# Interface substitutions in a minibinder against a Burkholderiales pyrophosphokinase

The surface covered by the binder consists of two helical stretches of the target, the loops beside them and the edge of a strand. It is largely nonpolar, with exposed backbone groups and a few polar and charged side chains. The target is 2-amino-4-hydroxy-6-hydroxymethyldihydropteridine pyrophosphokinase from Burkholderiales, an enzyme of folate biosynthesis, and the design is an 81-residue minibinder.

Target sequence: MQTTAWIGLGANLGERAAALRSALTGLGALPGTRVLRVSSLYRSAPVDAGGPDYLNAVAEVSTFLTPQALLEALQTLEQAAGRERPYRNAPRTLDLDILFYGDVSLESAGLTLPHPRLHERAFVLLPLAELAPERVAPEWLAGVAGQAIERWGGADWGNILV

Starting binder sequence: DRELMMAVIRRAKAAVLRYEARHGPSQELLESHVRLFLRMHEADSFAEQREALAAETFSPELRADFERILDEAEEEARRRQ

Co-folded model of the target and the binder:
């Protein structure tokens, strides 16, 4: 069954925009999956004091993968983007999260849908609202209004036509 | 050779899409394609990508396409040396 899903993308190491473009290419290469739209890029300060700014976006995909198969595919993309995973807590260049998978609600040890913390983060809510405003509660936007974030580039950063 | 190996994955998906346009989609093909993708994406060499392909069952038509894609990528990798 074909389902629309929304994928949060983030990167804060290396060439961040290149990492996000590679992630879009990877999403498009997933079996049974097609990238439909992508949000603008957003830039936000890191949660901890020491890192470079994050770049974030949301991609809307159509997929035949189950929630678990999609999660595993995203983890594979993240692992490939992290050139070395020497031990633990190694920095990642790419984070991919399933925000919504259709209207599925799911709680399991490895996957919770909708994403349990999506409402806490302006760097998720703002790009998500560009694509699926009906899935972003006004009170959630109010709750993140104090977070420092700005639109970094238009949706053409991820234009798959090029 | 990472770039060429990623090209193999993209070209393999294109071959599956062409195959599905002619023969219709199937759950069995989707599952085989997912397993192939995961192993090919994690592979560190073309030899490992071939091992991933050998572990799956595909129609003779589609298998021939995948083999051609790998052959071409390996030849291009040799030219770049």
């Amino acid at each position: 069954m074909q389902t629309t899903a929304w994928i949060g993308l983030g990167a804060n190491l290396g060439e961040r925009a290149a990492a996000l473009r590679s992630a879009l290419t990877g999403l498009g290469a997933l079996p049974g999956t097609r990238v439909l739209r992508v949000s603008s890029l957003y830039r936000s300060a890191p949660v901890d004091a020491g890192g470079p700014d994050y770049l974030n976006a949301v991609a809307e995909v159509s997929t035949f993968l189950t929630p678990q198969a999609l999660l595993e595919a995203l983890q594979t993309l993240e692992q490939a983007a992290g050139r070395e995973r020497p031990y633990r807590n190694a920095p990642r260049t790419l984070d991919l999260d399933i925000l919504f998978y259709g209207d599925v609600s799911l709680e399991s040890a490895g996957l919770t849908l909708p994403h349990p913390r999506l409402h806490e983060r302006a760097f998720v809510l703002l790009p998500l609202a560009e694509l699926a405003p009906e899935r972003v509660a006004p009170e959630w936007l109010a709750g993140v209004a104090g977070q420092a974030i700005e639109r970094w580039g238009g949706a053409d950063w991820g234009n798959i036509l090029v | 050779d990472r770039e060429l190996m990623m090209a193999v994955i993209r070209r393999a998906k294109a071959a599956v899409l062409r195959y599905e346009a002619r023969h219709g989609p199937s759950q069995e093909l989707l599952e085989s394609h997912v397993r192939l993708f995961l192993r090919m994406h994690e592979a560190d060499s073309f030899a490992e990508q071939r091992e991933a392909l050998a572990a799956e069952t595909f129609s003779p038509e589609l298998r021939a396409d995948f083999e051609r894609i790998l052959d071409e990528a390996e030849e291009e990798a040799r030219r770049r040396q």

All structures and effects on binding are computational predictions, not measurements. Each mutant is built on and compared with the running best, which is initially the starting design.

## 1. K13D

Binding to the target is examined for K13D, and the prediction is a large loss relative to the running best. Binder K13, in helix 1, hydrogen-bonds to the backbone of target G28, L30 and T33 and lies against target A29 and L30. With aspartate, the binder cannot be placed reliably. Lysine probably reaches carbonyl oxygens exposed at the end of the target helix, which a short, negative side chain would complement poorly.

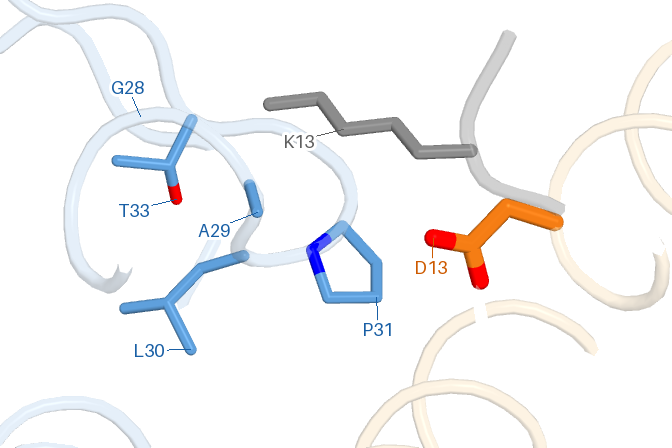
K13D near target G28, A29, L30, P31 and T33, with the old side chain in gray, the new one in orange and target residues in blue. In every panel, a dashed line is a polar contact in that particular model; only those that persist from model to model count as bonds in the text.

## 2. L38A

For the binder carrying L38A, predicted association is strongly disfavored relative to the running best. Binder L38, in helix 2, only grazes target E72, A73 and T76, yet truncating it leaves no dependable model of the complex. Such light contacts do not account for the loss, although leucine may fill space or support neighboring side chains.

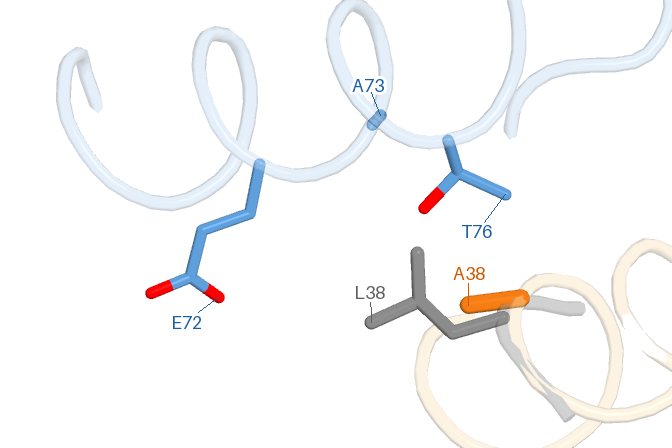
L38A laid onto the earlier design's pose, beside target E72, A73 and T76.

## 3. R10V

Carrying R10V, the modelled complex appears far more stable than the running best. At this helix 1 position, arginine and valine alike make only marginal contact with target T25 and A29, so the contacts leave the gain unexplained. One possibility is that a compact nonpolar residue is easier to accommodate there than a long, charged one. R10V is carried forward.

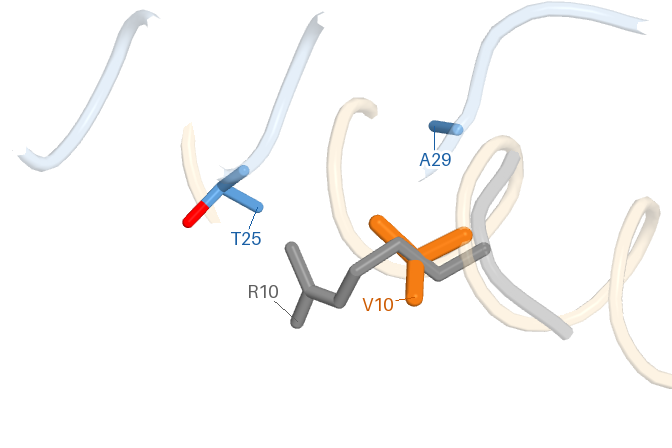
R10V beside target T25 and A29.

## 4. L38Y

For L38Y, the computed binding result is parity with the running best. Binder L38 rests against target E72, whereas tyrosine also reaches target A73 and T76 and hydrogen-bonds to the A73 backbone. Binder F37 gains contact with target T76, but binder K13 and H41 lose their packing against target G28 and L77, respectively. These changes may offset one another, and leucine is retained.

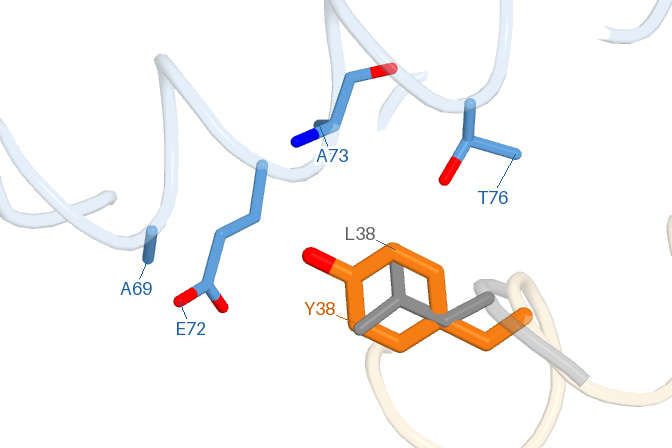
L38Y with target A69, E72, A73 and T76.

## 5. K13Y

With K13Y, association is predicted to be heavily disfavored relative to the running best. The hydrogen bonds from binder K13 to the backbone of target G28, L30 and T33 give way to an uncertain binding mode. Tyrosine can donate a hydrogen bond, but its rigid, neutral side chain probably cannot replace an ammonium group serving several acceptors.

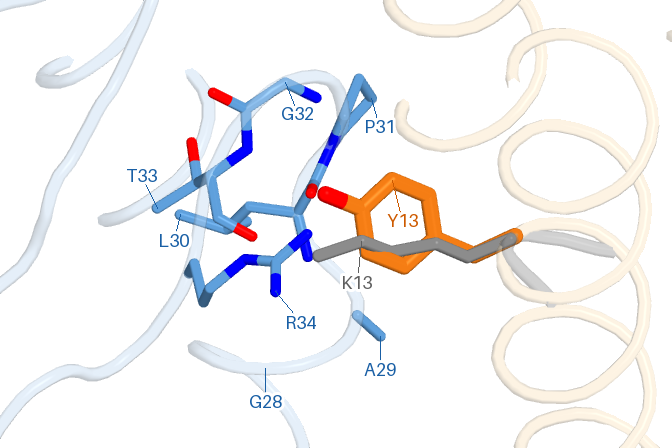
K13Y superimposed on the earlier design's pose, with target residues G28 through R34.

## 6. L38R

Carrying L38R, the predicted complex appears much less stable than the running best. Binder L38 contacts target E72, so arginine might seem suited to a salt bridge, but no reliable arrangement emerges. Taken with alanine and tyrosine, this suggests that the position needs a sizeable, uncharged side chain.

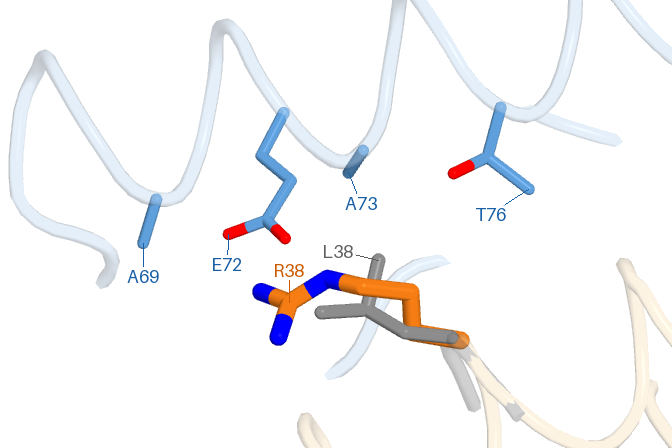
L38R laid onto the earlier design's pose, near target A69, E72, A73 and T76.

## 7. L30G

When binding is computed for L30G, the result is a large loss relative to the running best. Binder L30, in helix 2, nestles against the target loop residues P31 and F64, and the glycine mutant has no well-defined placement. Glycine removes the nonpolar side chain and tends to destabilize helices, either of which could contribute.

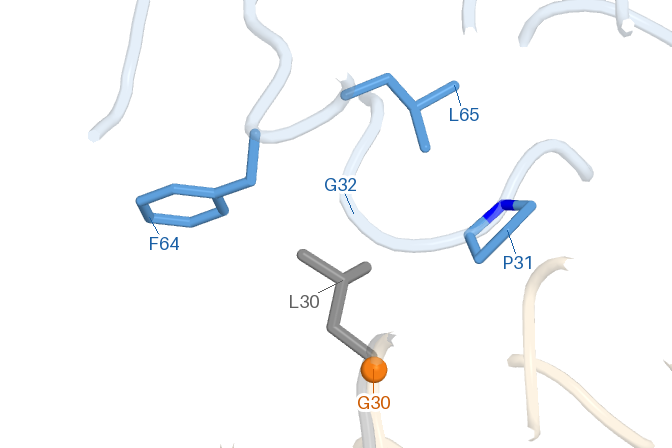
Binder L30G with target P31, G32, F64 and L65.

## 8. L30I

For the binder carrying L30I, modelled association is strongly disfavored relative to the running best. Isoleucine keeps leucine's contact with target F64 but loses target P31. New contacts elsewhere do not compensate: binder L38 meets target A73, binder E42 meets target T76, and binder D44 forms a salt bridge with target R83. Because leucine and isoleucine are isomers, shape appears to matter beyond hydrophobicity.

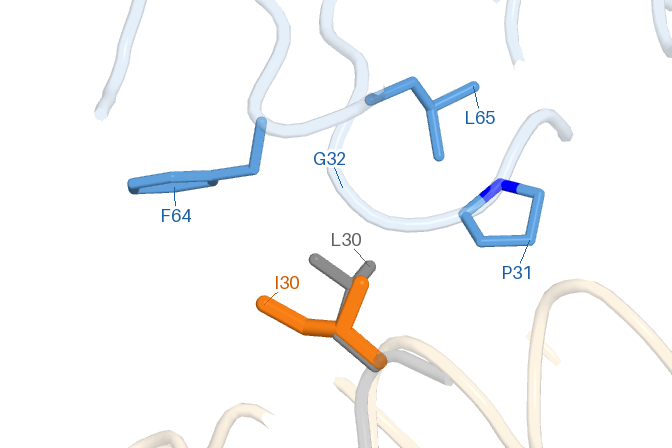
Binder L30I beside target P31, G32, F64 and L65.

## 9. L30E

With L30E, the computed complex appears far less stable than the running best. Where leucine covers target P31 and F64, glutamate yields no trustworthy bound structure. Placing a carboxylate against these nonpolar rings would probably strip away its water without supplying a polar partner.

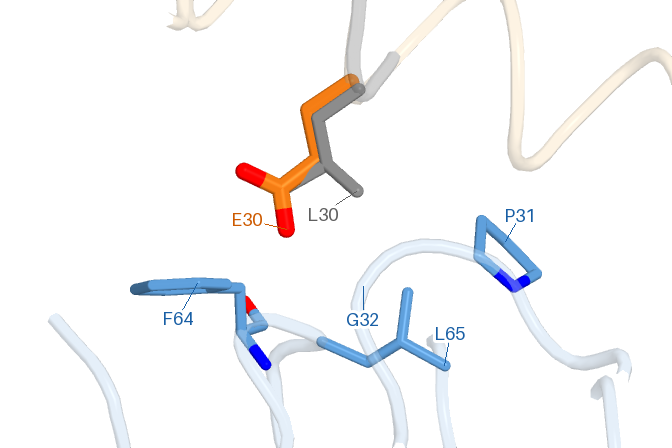
Binder L30E near target P31, G32, F64 and L65.

## 10. H33L/F37L

Binding is examined for H33L/F37L, and the prediction is a large loss relative to the running best. In helix 2, binder H33 leans on target P31, while binder F37 covers target L30, P31 and A73. The double mutant cannot be positioned with confidence. Leucines may fail to reproduce the broad faces of the rings, but the effect cannot be assigned to either substitution alone.

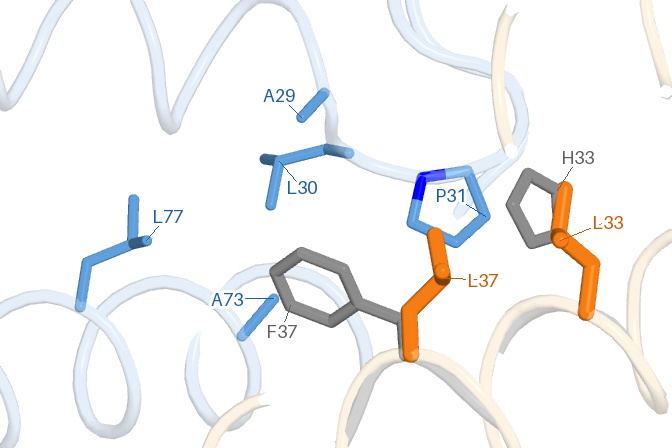
H33L/F37L laid onto the earlier design's pose, with target A29, L30, P31, A73 and L77.

## 11. E42R

For the binder carrying E42R, predicted association is favored over the running best. Binder E42, in helix 2, only brushes target T76 and R83. Arginine instead forms a salt bridge with target E72 and a hydrogen bond to target T76, while binder D44 gains a salt bridge with target R83. Better charge complementarity along this polar part of the site is the likely explanation. E42R joins R10V in the running best.

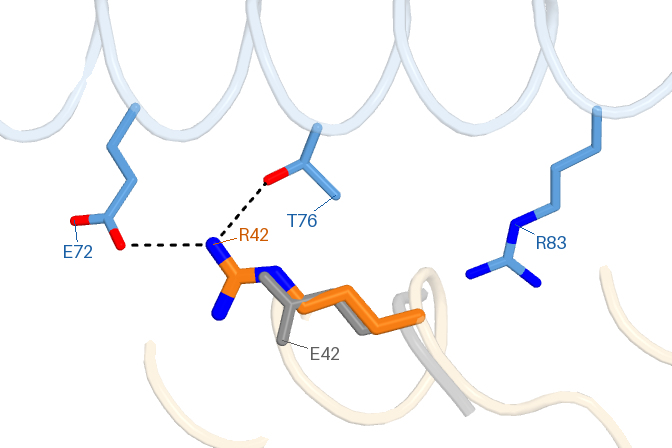
E42R with target E72, T76 and R83.

## 12. L30M

Carrying L30M, the modelled complex appears less stable than the running best. Methionine preserves leucine's contacts with target P31 and F64 and adds target G32, so lost contact is not an evident cause. Its more flexible side chain may cost more to order at the interface.

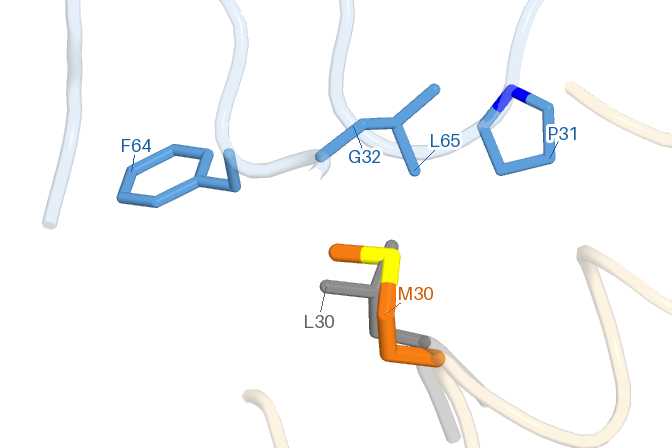
Binder L30M alongside target P31, G32, F64 and L65.

## 13. K13V

For K13V, computed binding shows a large loss relative to the running best. Valine has no side-chain donor to replace the hydrogen bonds from binder K13 to the backbone of target G28, L30 and T33, and the binder's placement becomes uncertain. As with aspartate and tyrosine, the result points to a need for lysine's reach and positive tip.

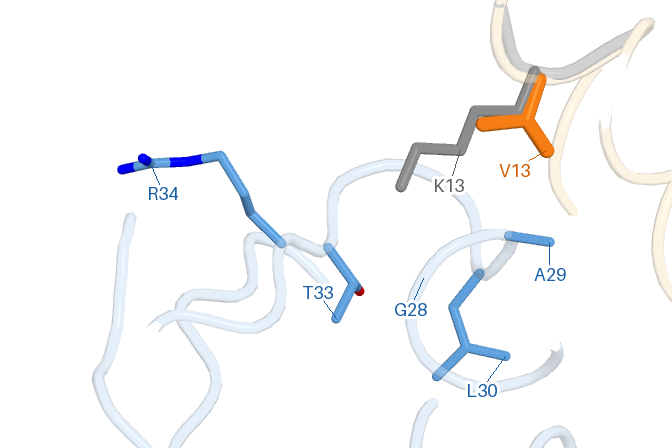
K13V superimposed on the earlier design's pose, near target G28, A29, L30, T33 and R34.

## 14. L38Y

With L38Y now made alongside binder R42, predicted association is disfavored relative to the running best. Leucine touches target E72 and T76, whereas tyrosine lies against target E72 and A73 and hydrogen-bonds to the backbone of target A69. Binder F37 trades target A29 for T76, and the salt bridges from binder R42 to target E72 and from binder D44 to target R83 disappear. Their loss may explain why a substitution that is neutral in mutant 4 is costly here.

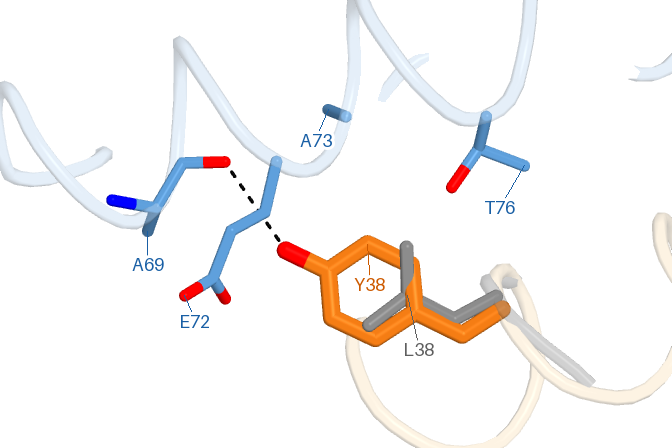
L38Y beside target A69, E72, A73 and T76.

## 15. L30Y

Carrying L30Y, the predicted complex appears much less stable than the running best. Tyrosine retains target F64, hydrogen-bonds to its backbone and reaches target L65, but gives up target P31. Binder K13 no longer packs against target L30, and contact with target A73 passes from binder F37 to binder L38. The larger ring seems to disturb the surrounding fit by more than its hydrogen bond repays.

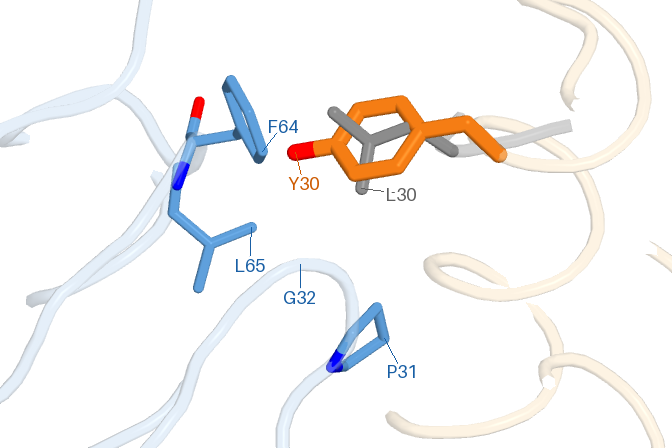
Binder L30Y with target P31, G32, F64 and L65.

## 16. V34Y/H41M

Binding is examined for V34Y/H41M, and the prediction is a gain over the running best. Both positions lie in helix 2. Binder V34 contacts only target P31, while tyrosine also reaches target L65 and A69 and hydrogen-bonds to the A69 backbone. Binder M41 meets target T76 and L77, as histidine does, but with a less polar side chain. Wider coverage and a better nonpolar match could each contribute, and neither substitution is tested alone. Both are carried forward.

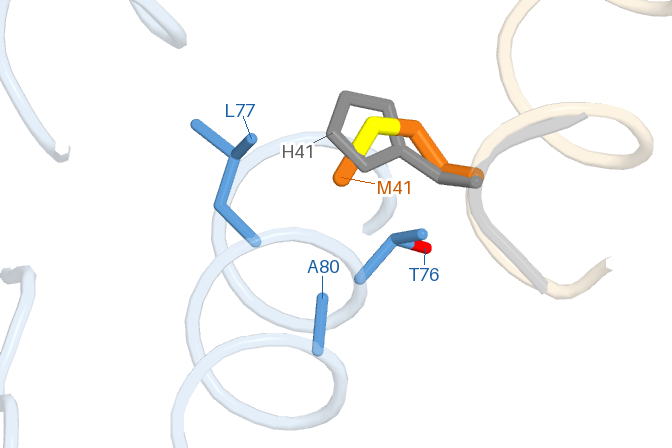
H41M with target T76, L77 and A80.

## 17. V16G

For the binder carrying V16G, computed association is on par with the running best. Neither residue at this helix 1 position contacts the target consistently. Elsewhere, binder K13, Y34 and L38 gain contacts with target P31, L30 and A73, respectively, while binder L30 loses target F64 and binder Y34 loses target P31. Parity is consistent with a position outside the interface, and valine is retained.

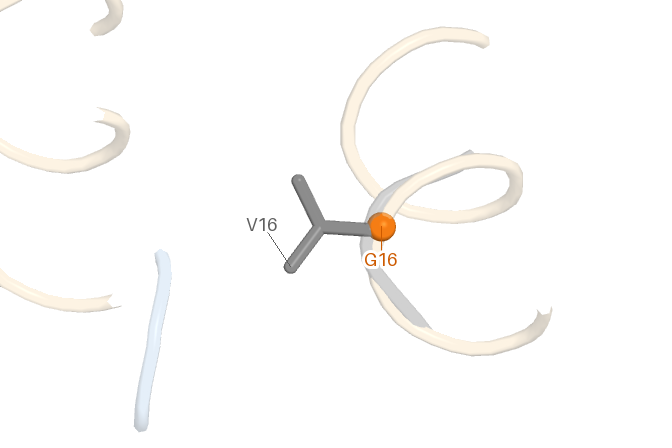
V16G, with no target residue close enough to be drawn.

## The final design and the preferences of the target

The best design overall is mutant 16, which carries R10V/V34Y/H41M/E42R. It is predicted to bind far better than the starting design, and its interface is modelled with confidence.

Final binder sequence: DRELMMAVIVRAKAAVLRYEARHGPSQELLESHYRLFLRMMRADSFAEQREALAAETFSPELRADFERILDEAEEEARRRQ

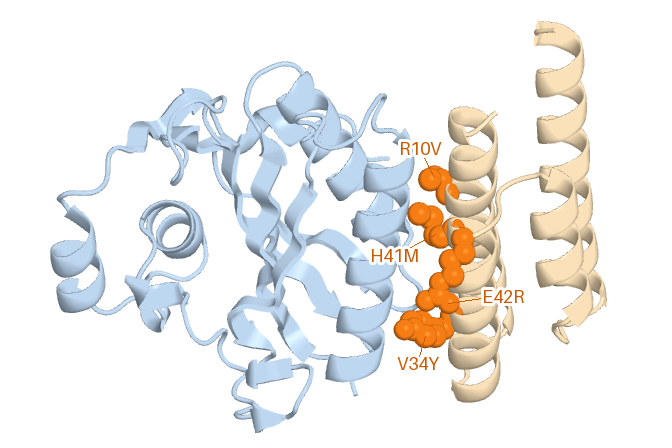
The whole final complex, with the target in pale blue, the binder in pale orange and the side chains that differ from the start as orange spheres.

On binder helix 1, the predictions favor lysine at position 13, hydrogen-bonded to the backbone of target G28, L30 and T33. They also favor valine over arginine at position 10, for reasons the contacts do not reveal.

Binder helix 2 supplies most of the packing. The predictions favor leucine at position 30, against target P31 and F64, and at position 38, against target E72 and T76. They favor keeping the rings of binder H33 and F37 around target P31, and combining binder Y34, which reaches target L65 and A69, with binder M41 on target T76 and L77. The evidence for each of these pairs is joint. At the polar end, they favor arginine at binder position 42, paired with target E72, with binder D44 facing target R83.

The changes to avoid, according to the predictions, are acidic or neutral replacements for binder K13, a very small or positively charged residue at position 38, and leucines at both 33 and 37. Position 30 disfavors every replacement examined, even isoleucine and methionine. Added contact alone is a poor guide, since tyrosine at position 30 or 38 gains a hydrogen bond while other interactions are lost, and predicted binding does not improve.